Designing a minibinder against glucokinase

The binder covers a patch of helices and neighbouring loops on a glucokinase from Bacillota, a surface rich in aspartate and glutamate with a few arginines among them. All structures and outcomes here are computed, by predicting each complex and assessing its interface, and none is measured.

Target sequence: MVRIGVDIGGTKILGVAADEHGTVLSRVSTDTFLDKGSDAVMTSLLDLIRQLLICRDVEAIGIGSAGRIDVKKGIVHYATPNVPGWSGVQLLERVEEAFGVPVFVDNDVKAAAAGEALFGAGKDFRSFMMLTLGTGLGGAVVENGKLMRGSHFSAGEVGHMILYPGGHPCNCGQNGCLEQYVSGTALVNTYNRSDSSVVCRDGEHFFQLVKDGDDVALDTLERFVDDLAVALVTLTHVVDPEAFVVGGGLLETSEFWWERLCERYEEMANPAVLPLRLVPARLGSEAGAVGAAWLK

Starting binder: MRDRWRVVRTDRKGRRIRVASMPAAPGGSNVSEARALYRAVVAAADDDDEYSLIYLDAYTGERTRLSPEELRRR

The predicted pose of the binder on its target:
Amino acid sequence: MVRIGVDIGGTKILGVAADEHGTVLSRVSTDTFLDKGSDAVMTSLLDLIRQLLICRDVEAIGIGSAGRIDVKKGIVHYATPNVPGWSGVQLLERVEEAFGVPVFVDNDVKAAAAGEALFGAGKDFRSFMMLTLGTGLGGAVVENGKLMRGSHFSAGEVGHMILYPGGHPCNCGQNGCLEQYVSGTALVNTYNRSDSSVVCRDGEHFFQLVKDGDDVALDTLERFVDDLAVALVTLTHVVDPEAFVVGGGLLETSEFWWERLCERYEEMANPAVLPLRLVPARLGSEAGAVGAAWLK
Amino acid sequence: MRDRWRVVRTDRKGRRIRVASMPAAPGGSNVSEARALYRAVVAAADDDDEYSLIYLDAYTGERTRLSPEELRRR
């Protein structure tokens, strides 16, 4: 049994053909062409799926997309202005019309969480919360083996949870969103807001500054850890998951913050919810595509 | 985060490297202890880099560098 899964990211679309065990049989990637509008993104998506279907029959196609997805209608319910024209796009209808197989659509992080639940770090838990730490901050909640989606398809959107009332402006239109303090972009921006004589270029450069003992970088990382620990304590008291599963590109830097994060959480939290169970995601950069393939 | 005294080395490329840190008493009232830390760091240094003593206000995030005159006080 083989299905196609697609992860529509901000810069790249990744598609896989995957079996029921999560084994990737083939993979194709292409640029999203986000700056060329939603029609260009749709064209890229359809072309990528055509490539995966060369000499292959599949049971279904699953799509993980940025934004808040109405899974019943298969449409992009809401996307930020960073993805021009993406709100209202009829992903299920367009792809089903083109290929004639069942199509499932969900949010990119929820697809990754489904992948981890089936094939990765979430296999051992009936309930867990996934956090993706990368350019931004994403989240998904799995309860009783099922994704929690919410009445507005917004359950798990913890990057937009307000950590600091009146804090940094967010592209979502709010102020003080967790994402503005806990993400790869946040590390870089917080460093560059300081009076440092060095301009931090990206997340890799930020962690090089940490390695070098840069005073501002060390303070920035300490704030990141404190803010994430506060968020985990808060989320424990709302969701109470068996574990937090942490993925995303920032996981590659976990040697600098993972143990400190666990320590800070355990210092803050009510003893009733100890110990913290924090585990790394296992499927890596393909989690979203593999998870999307096996959406239900 | 709590208020802190930091000793920072500025190398020839302009990089500011944290060399030492200690807690600050309310309002920075333990500045004599901070100056002692600064002097110990500078005395142990085997480079020609510039060293600064900085007060970090944890509430505001404001960093205040002590002047050369302030560093010379006991």

The binder has 74 residues, so every higher number belongs to the target. At the start, its strands present Arg6, Arg18 and Arg63 to the target's Asp215 and Asp219, while Arg16 meets Asp195.

1. After Met1→Tyr, the binder is predicted to hold the target more tightly than the starting design does. Methionine in this terminal loop rests against the target's Glu222, whereas tyrosine lies against Asp226 and Asp227 and hydrogen-bonds to Tyr164 and Asp227. A ring with a polar tip seems to suit this polar surface. Elsewhere, binder Leu56 settles against Asp219, and Tyr59 meets Tyr164 and takes over from Ala58 a backbone hydrogen bond to Arg223. This mutant becomes the working design.

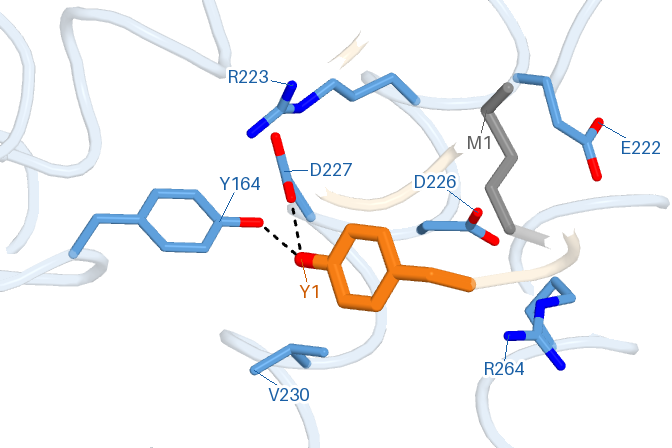
Met1→Tyr, with the old side chain gray, the new one orange and target residues blue, including Tyr164, Glu222, Asp226 and Asp227. Throughout, dashed lines are the polar contacts of just the one model drawn; the text counts only contacts that most of the models share.

2. Tyr1→Met with Tyr59→Arg leaves a weaker predicted binder than the working design. Methionine lies along the target's Asp219, Glu222 and Arg223, with a backbone hydrogen bond to Asp226, but the bonds to Tyr164 and Asp227 are gone. In its own loop, Arg59 only grazes Arg223, and Leu56 leaves Asp219. Undoing the earlier gain probably contributes, and neither replacement is kept.

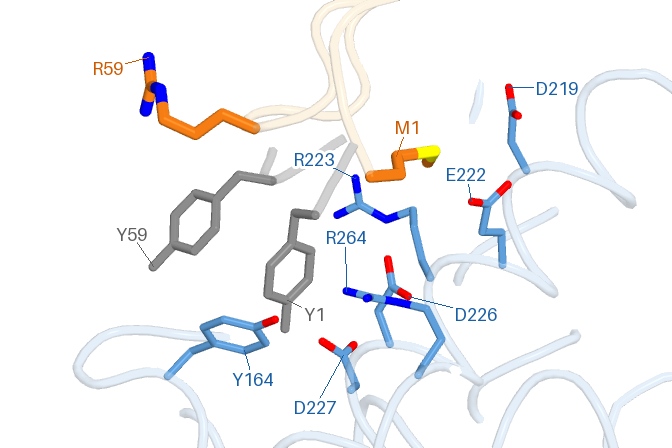
Tyr1→Met and Tyr59→Arg beside target Tyr164, Asp219, Glu222, Arg223 and Asp227.

3. For Tyr1→Asn with Arg2→Asp, the computed comparison with the working design comes out far worse. The mutant cannot be placed reliably, so there are no new contacts to read. Asparagine may be too short to reach tyrosine's partners, and aspartate would put a negative charge where Arg2 pairs with the target's Glu267.

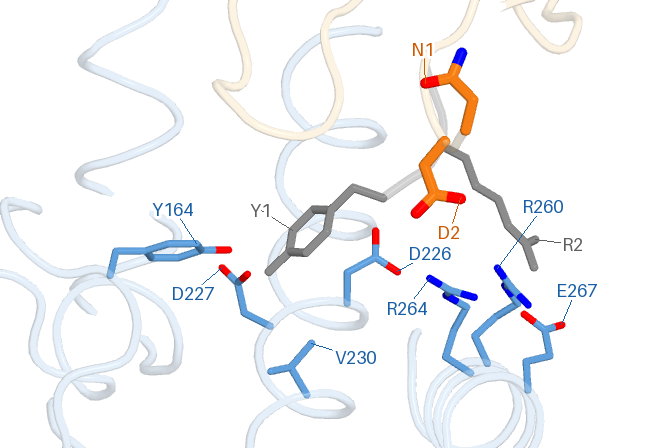
Tyr1→Asn and Arg2→Asp laid onto the earlier pose, near target Tyr164, Asp227, Arg264 and Glu267.

4. Against the working design, Arg16→Glu is expected to lose heavily on binding. Arg16, in the second strand, engages both the carboxylate and the backbone of the target's Asp195, while its own backbone bonds to that of Asp215. Glutamate yields no dependable model of the complex, probably because attraction to Asp195 turns into repulsion.

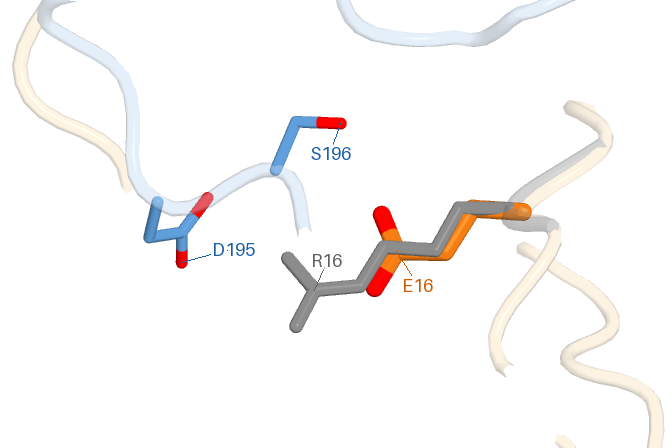
Arg16→Glu laid onto the earlier pose, with target Asp195 and Ser196.

5. Now Ile17→Arg with Tyr59→Arg versus the working design: the mutant is predicted to bind more weakly. Ile17, in the second strand, sits against the target's Gly213, whereas arginine leans on Asp212 and hydrogen-bonds to its backbone. Arg59 keeps the backbone bond to Arg223 but lacks the ring's contact with Tyr164. Both mutants carrying Arg59 fall behind, though neither isolates it.

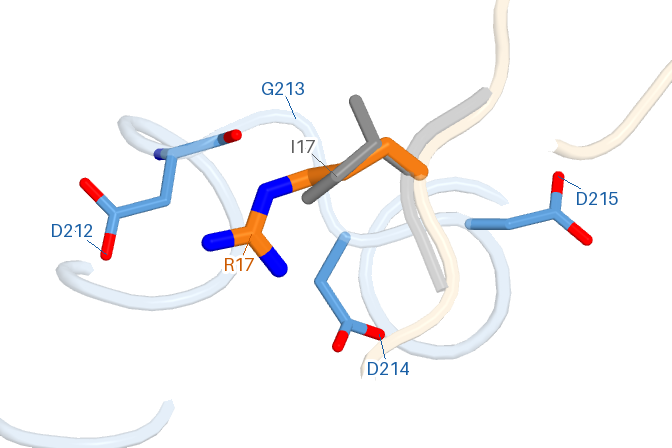
Ile17→Arg beside target Asp212, Gly213, Asp214 and Asp215.

6. After Gly61→Tyr and Arg63→Asn, the modelled grip is far looser than the working design's. Both positions lie in the fourth strand, where Gly61 scarcely reaches the target's Arg223 and Arg63 forms salt bridges with Asp215 and Asp219. No convincing bound arrangement emerges. The lost charge could be responsible, as could a bulky ring where glycine had no side chain.

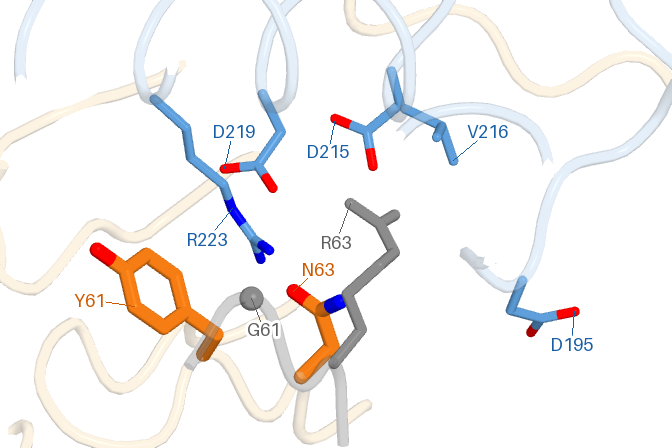
Arg63→Asn and Gly61→Tyr near target Asp215, Asp219 and Arg223.

7. Arg18→Phe with Arg63→Lys makes a far weaker predicted binder than the working design. From the second strand, Arg18 hydrogen-bonds to the target backbone at Gly213 and Asp215, lies against Asp215 and Leu218, and pairs with the charges of Asp215 and Asp219. The mutant's position is uncertain. Phenylalanine cannot supply arginine's polar side-chain contacts, and Lys63 keeps the charge with less reach, so either may contribute.

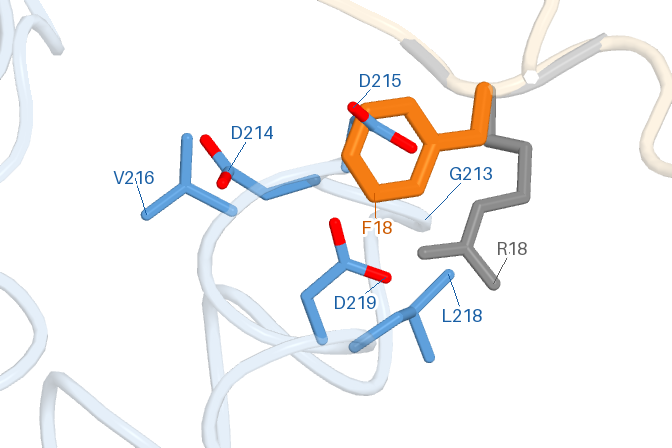
Arg18→Phe laid onto the earlier pose, near target Gly213, Asp215, Leu218 and Asp219.

8. For Leu56→Arg with Tyr59→Trp, the computed comparison with the working design comes out better. Leu56, in the third strand, simply touches the target's Asp219; arginine keeps that contact and adds a salt bridge. Trp59 retains the backbone bond to Arg223 but no longer lies against Tyr164. The new charge pair is a plausible explanation, although the replacements are not tested separately. Both are carried forward.

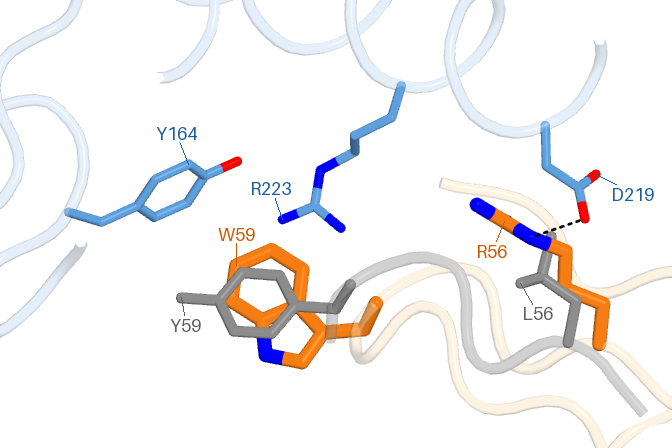
Tyr59→Trp and Leu56→Arg with target Tyr164, Asp219 and Arg223.

9. Against the working design, Val8→His with Gly14→Leu is predicted to lose by a wide margin. Val8, in the first strand, rests on the target's Asp215, and Gly14, in the second, just brushes Ser197. With no trustworthy placement of the mutant, we can only infer that histidine may crowd Asp215 or that leucine may strain a backbone suited to glycine.

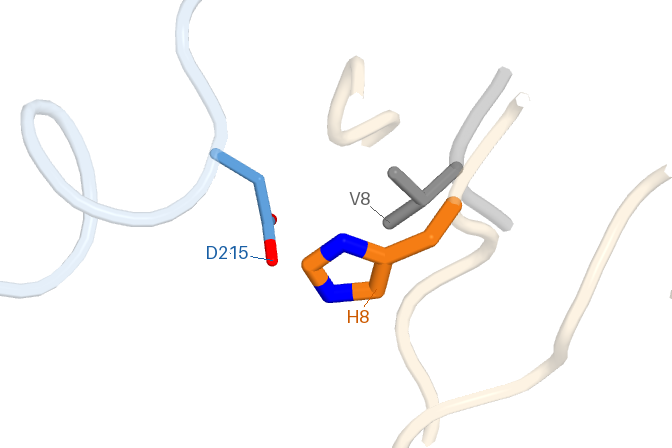
Val8→His laid onto the earlier pose, beside target Asp215.

10. Next, Arg6→Ser versus the working design: the mutant is expected to bind more tightly. By now Arg6, in the first strand, pairs with the target's Asp219 and Glu222. Serine gives up these salt bridges and only skims Asp215, but the binder's Arg4 and Arg56 both pick up Glu222. Removing an arginine may relieve crowding among positive side chains competing for the same acids. Ser6 is kept.

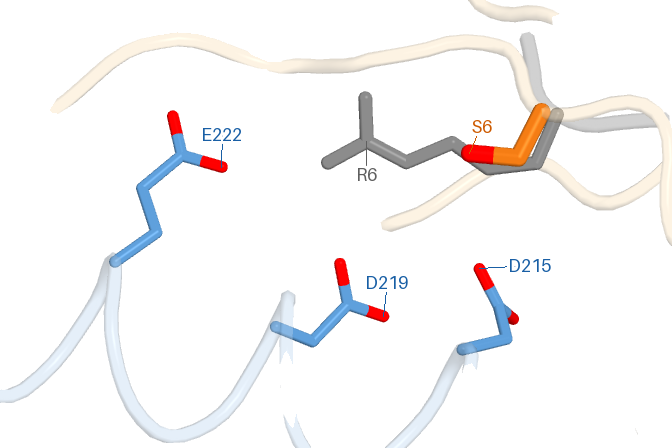
Arg6→Ser with target Asp215, Asp219 and Glu222.

11. After Arg16→Ser and Arg63→Ala, the binder is predicted to hold on far more loosely than the working design does. Neither short, neutral side chain can replace the salt bridges, from Arg16 to the target's Asp195 and from Arg63 to Asp215 and Asp219, and the complex is left poorly defined. Unlike Arg6, at least one of these arginines appears hard to spare.

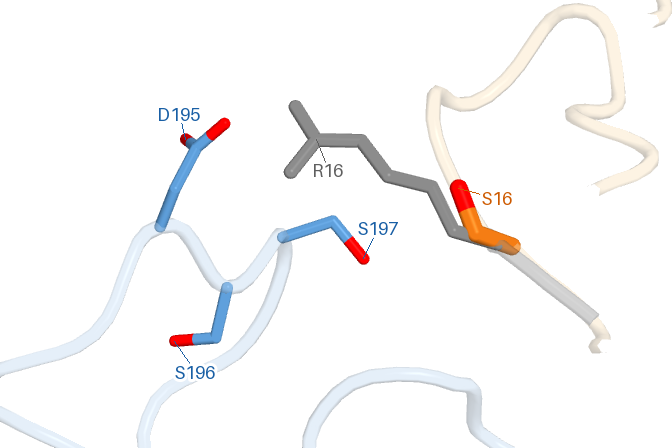
Arg16→Ser laid onto the earlier pose, with target Asp195, Ser196 and Ser197.

12. Arg2→Tyr with Ala58→Gly gives a stronger predicted binder than the working design. In the terminal loop, Arg2 at this stage sits close to the like charges of the target's Arg260 and Arg264. Tyrosine instead lies against Arg264 and hydrogen-bonds to it and to Glu267. Loop position 58 hardly contacts Arg223 as either residue. Trading repulsion for hydrogen bonds probably helps, though glycine's flexibility may also matter. Both replacements join the working design.

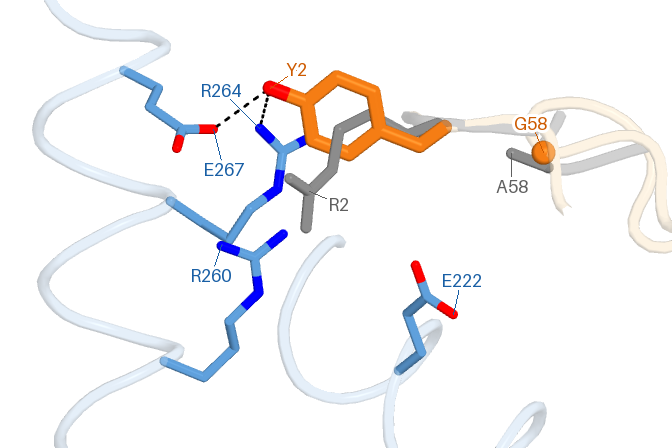
Arg2→Tyr and Ala58→Gly with target Glu222, Arg260, Arg264 and Glu267.

13. For Val8→Glu, computed binding is far worse than for the working design. Valine rests against the target's Asp215, so glutamate would bring one carboxylate up to another. Repulsion is a reasonable guess, since the mutant has no reliable placement to inspect. Size may count too, which would also fit the earlier histidine mutant.

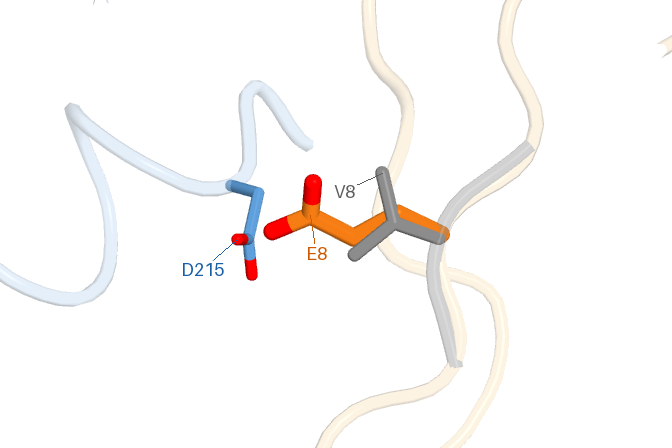
Val8→Glu laid onto the earlier pose, beside target Asp215.

14. Against the working design, Tyr1→Arg with Arg56→Tyr is expected to lose badly on binding. Arg1 keeps a hydrogen bond to the target's Tyr164 and pairs with Asp227, but it loses the packing against Asp226 and Val230 and brings its charge near Arg223. Tyr56 still touches Asp219, without the salt bridges to Asp219 and Glu222. Binder Tyr2 also loses its hydrogen bond to Arg264, and new contacts from Arg16 and Arg63 to Asp195 apparently do not compensate.

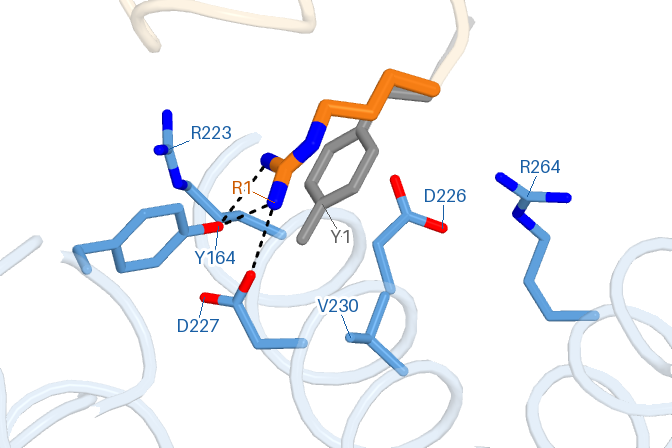
Tyr1→Arg among target Tyr164, Arg223, Asp226, Asp227 and Val230.

15. Then Tyr2→Trp with Arg18→Lys versus the working design: the mutant is predicted to bind far more weakly. Tryptophan makes only glancing contact with the target's Arg264 and Glu267, losing tyrosine's hydrogen bonds. Lys18 preserves most of arginine's contacts, including the salt bridges, but drops the hydrogen bond to the Asp215 backbone. Keeping a ring and a charge is therefore not enough, though the loss cannot be assigned to one site.

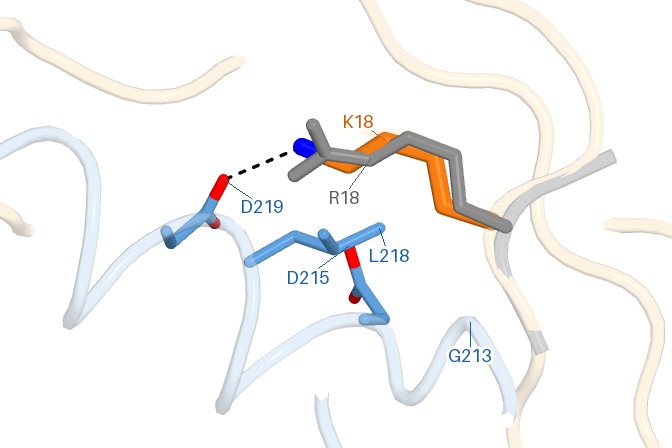
Arg18→Lys with target Gly213, Asp215, Leu218 and Asp219.

16. After Tyr1→Phe and Tyr2→Phe, the modelled hold is far looser than the working design's. Phe1 still lies against the target's Arg223 and Asp226, and Phe2 against Arg264, but the hydrogen bonds to Tyr164, Asp227, Arg264 and Glu267 disappear, along with the Val230 contact. Only the hydroxyls have been removed, which suggests that one or both matter a great deal.

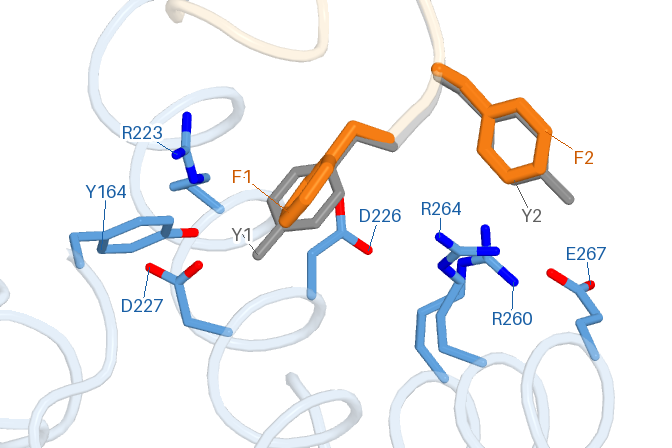
Tyr1→Phe and Tyr2→Phe near target Tyr164, Arg223, Asp227, Arg264 and Glu267.

The best design overall is mutant 12, which carries Met1→Tyr, Arg2→Tyr, Arg6→Ser, Leu56→Arg, Ala58→Gly and Tyr59→Trp. Its interface is modelled with confidence, and its predicted binding is far better than the starting design's.

Final binder: YYDRWSVVRTDRKGRRIRVASMPAAPGGSNVSEARALYRAVVAAADDDDEYSLIYRDGWTGERTRLSPEELRRR

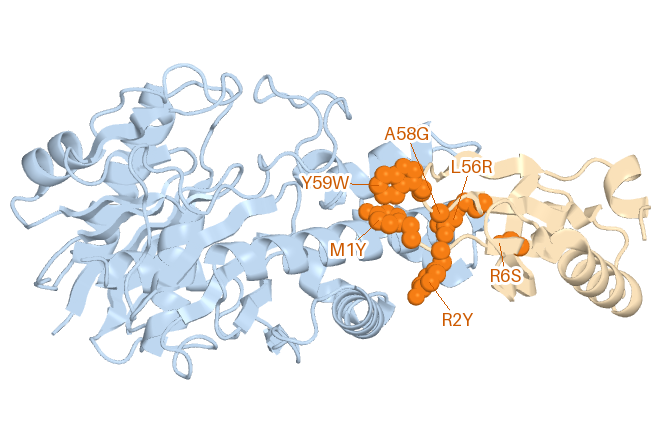
The whole final complex, with the target pale blue, the binder pale orange and side chains that differ from the start as orange spheres.

On this target, the predictions favor well-placed arginines over the acidic patch: binder Arg16 at the target's Asp195, Arg18 and Arg63 at Asp215 and Asp219, Arg56 at Asp219 and Glu222, and Arg4 at Glu222. More positive charge is not always better, since position 6 does better as serine. In the terminal loop they favor tyrosines at positions 1 and 2, whose rings pack while their hydroxyls can hydrogen-bond to a surface of mixed charge. Compact Val8 and aliphatic Ile17 supply packing, and Trp59 holds Arg223 through its backbone. The predictions argue most directly against glutamate at positions 8 and 16, next to target aspartates. From paired replacements, they also discourage removing the tyrosine hydroxyls at positions 1 and 2, giving up the arginines at 16, 18, 56 and 63, and placing positive charge beside the target's Arg223, Arg260 or Arg264.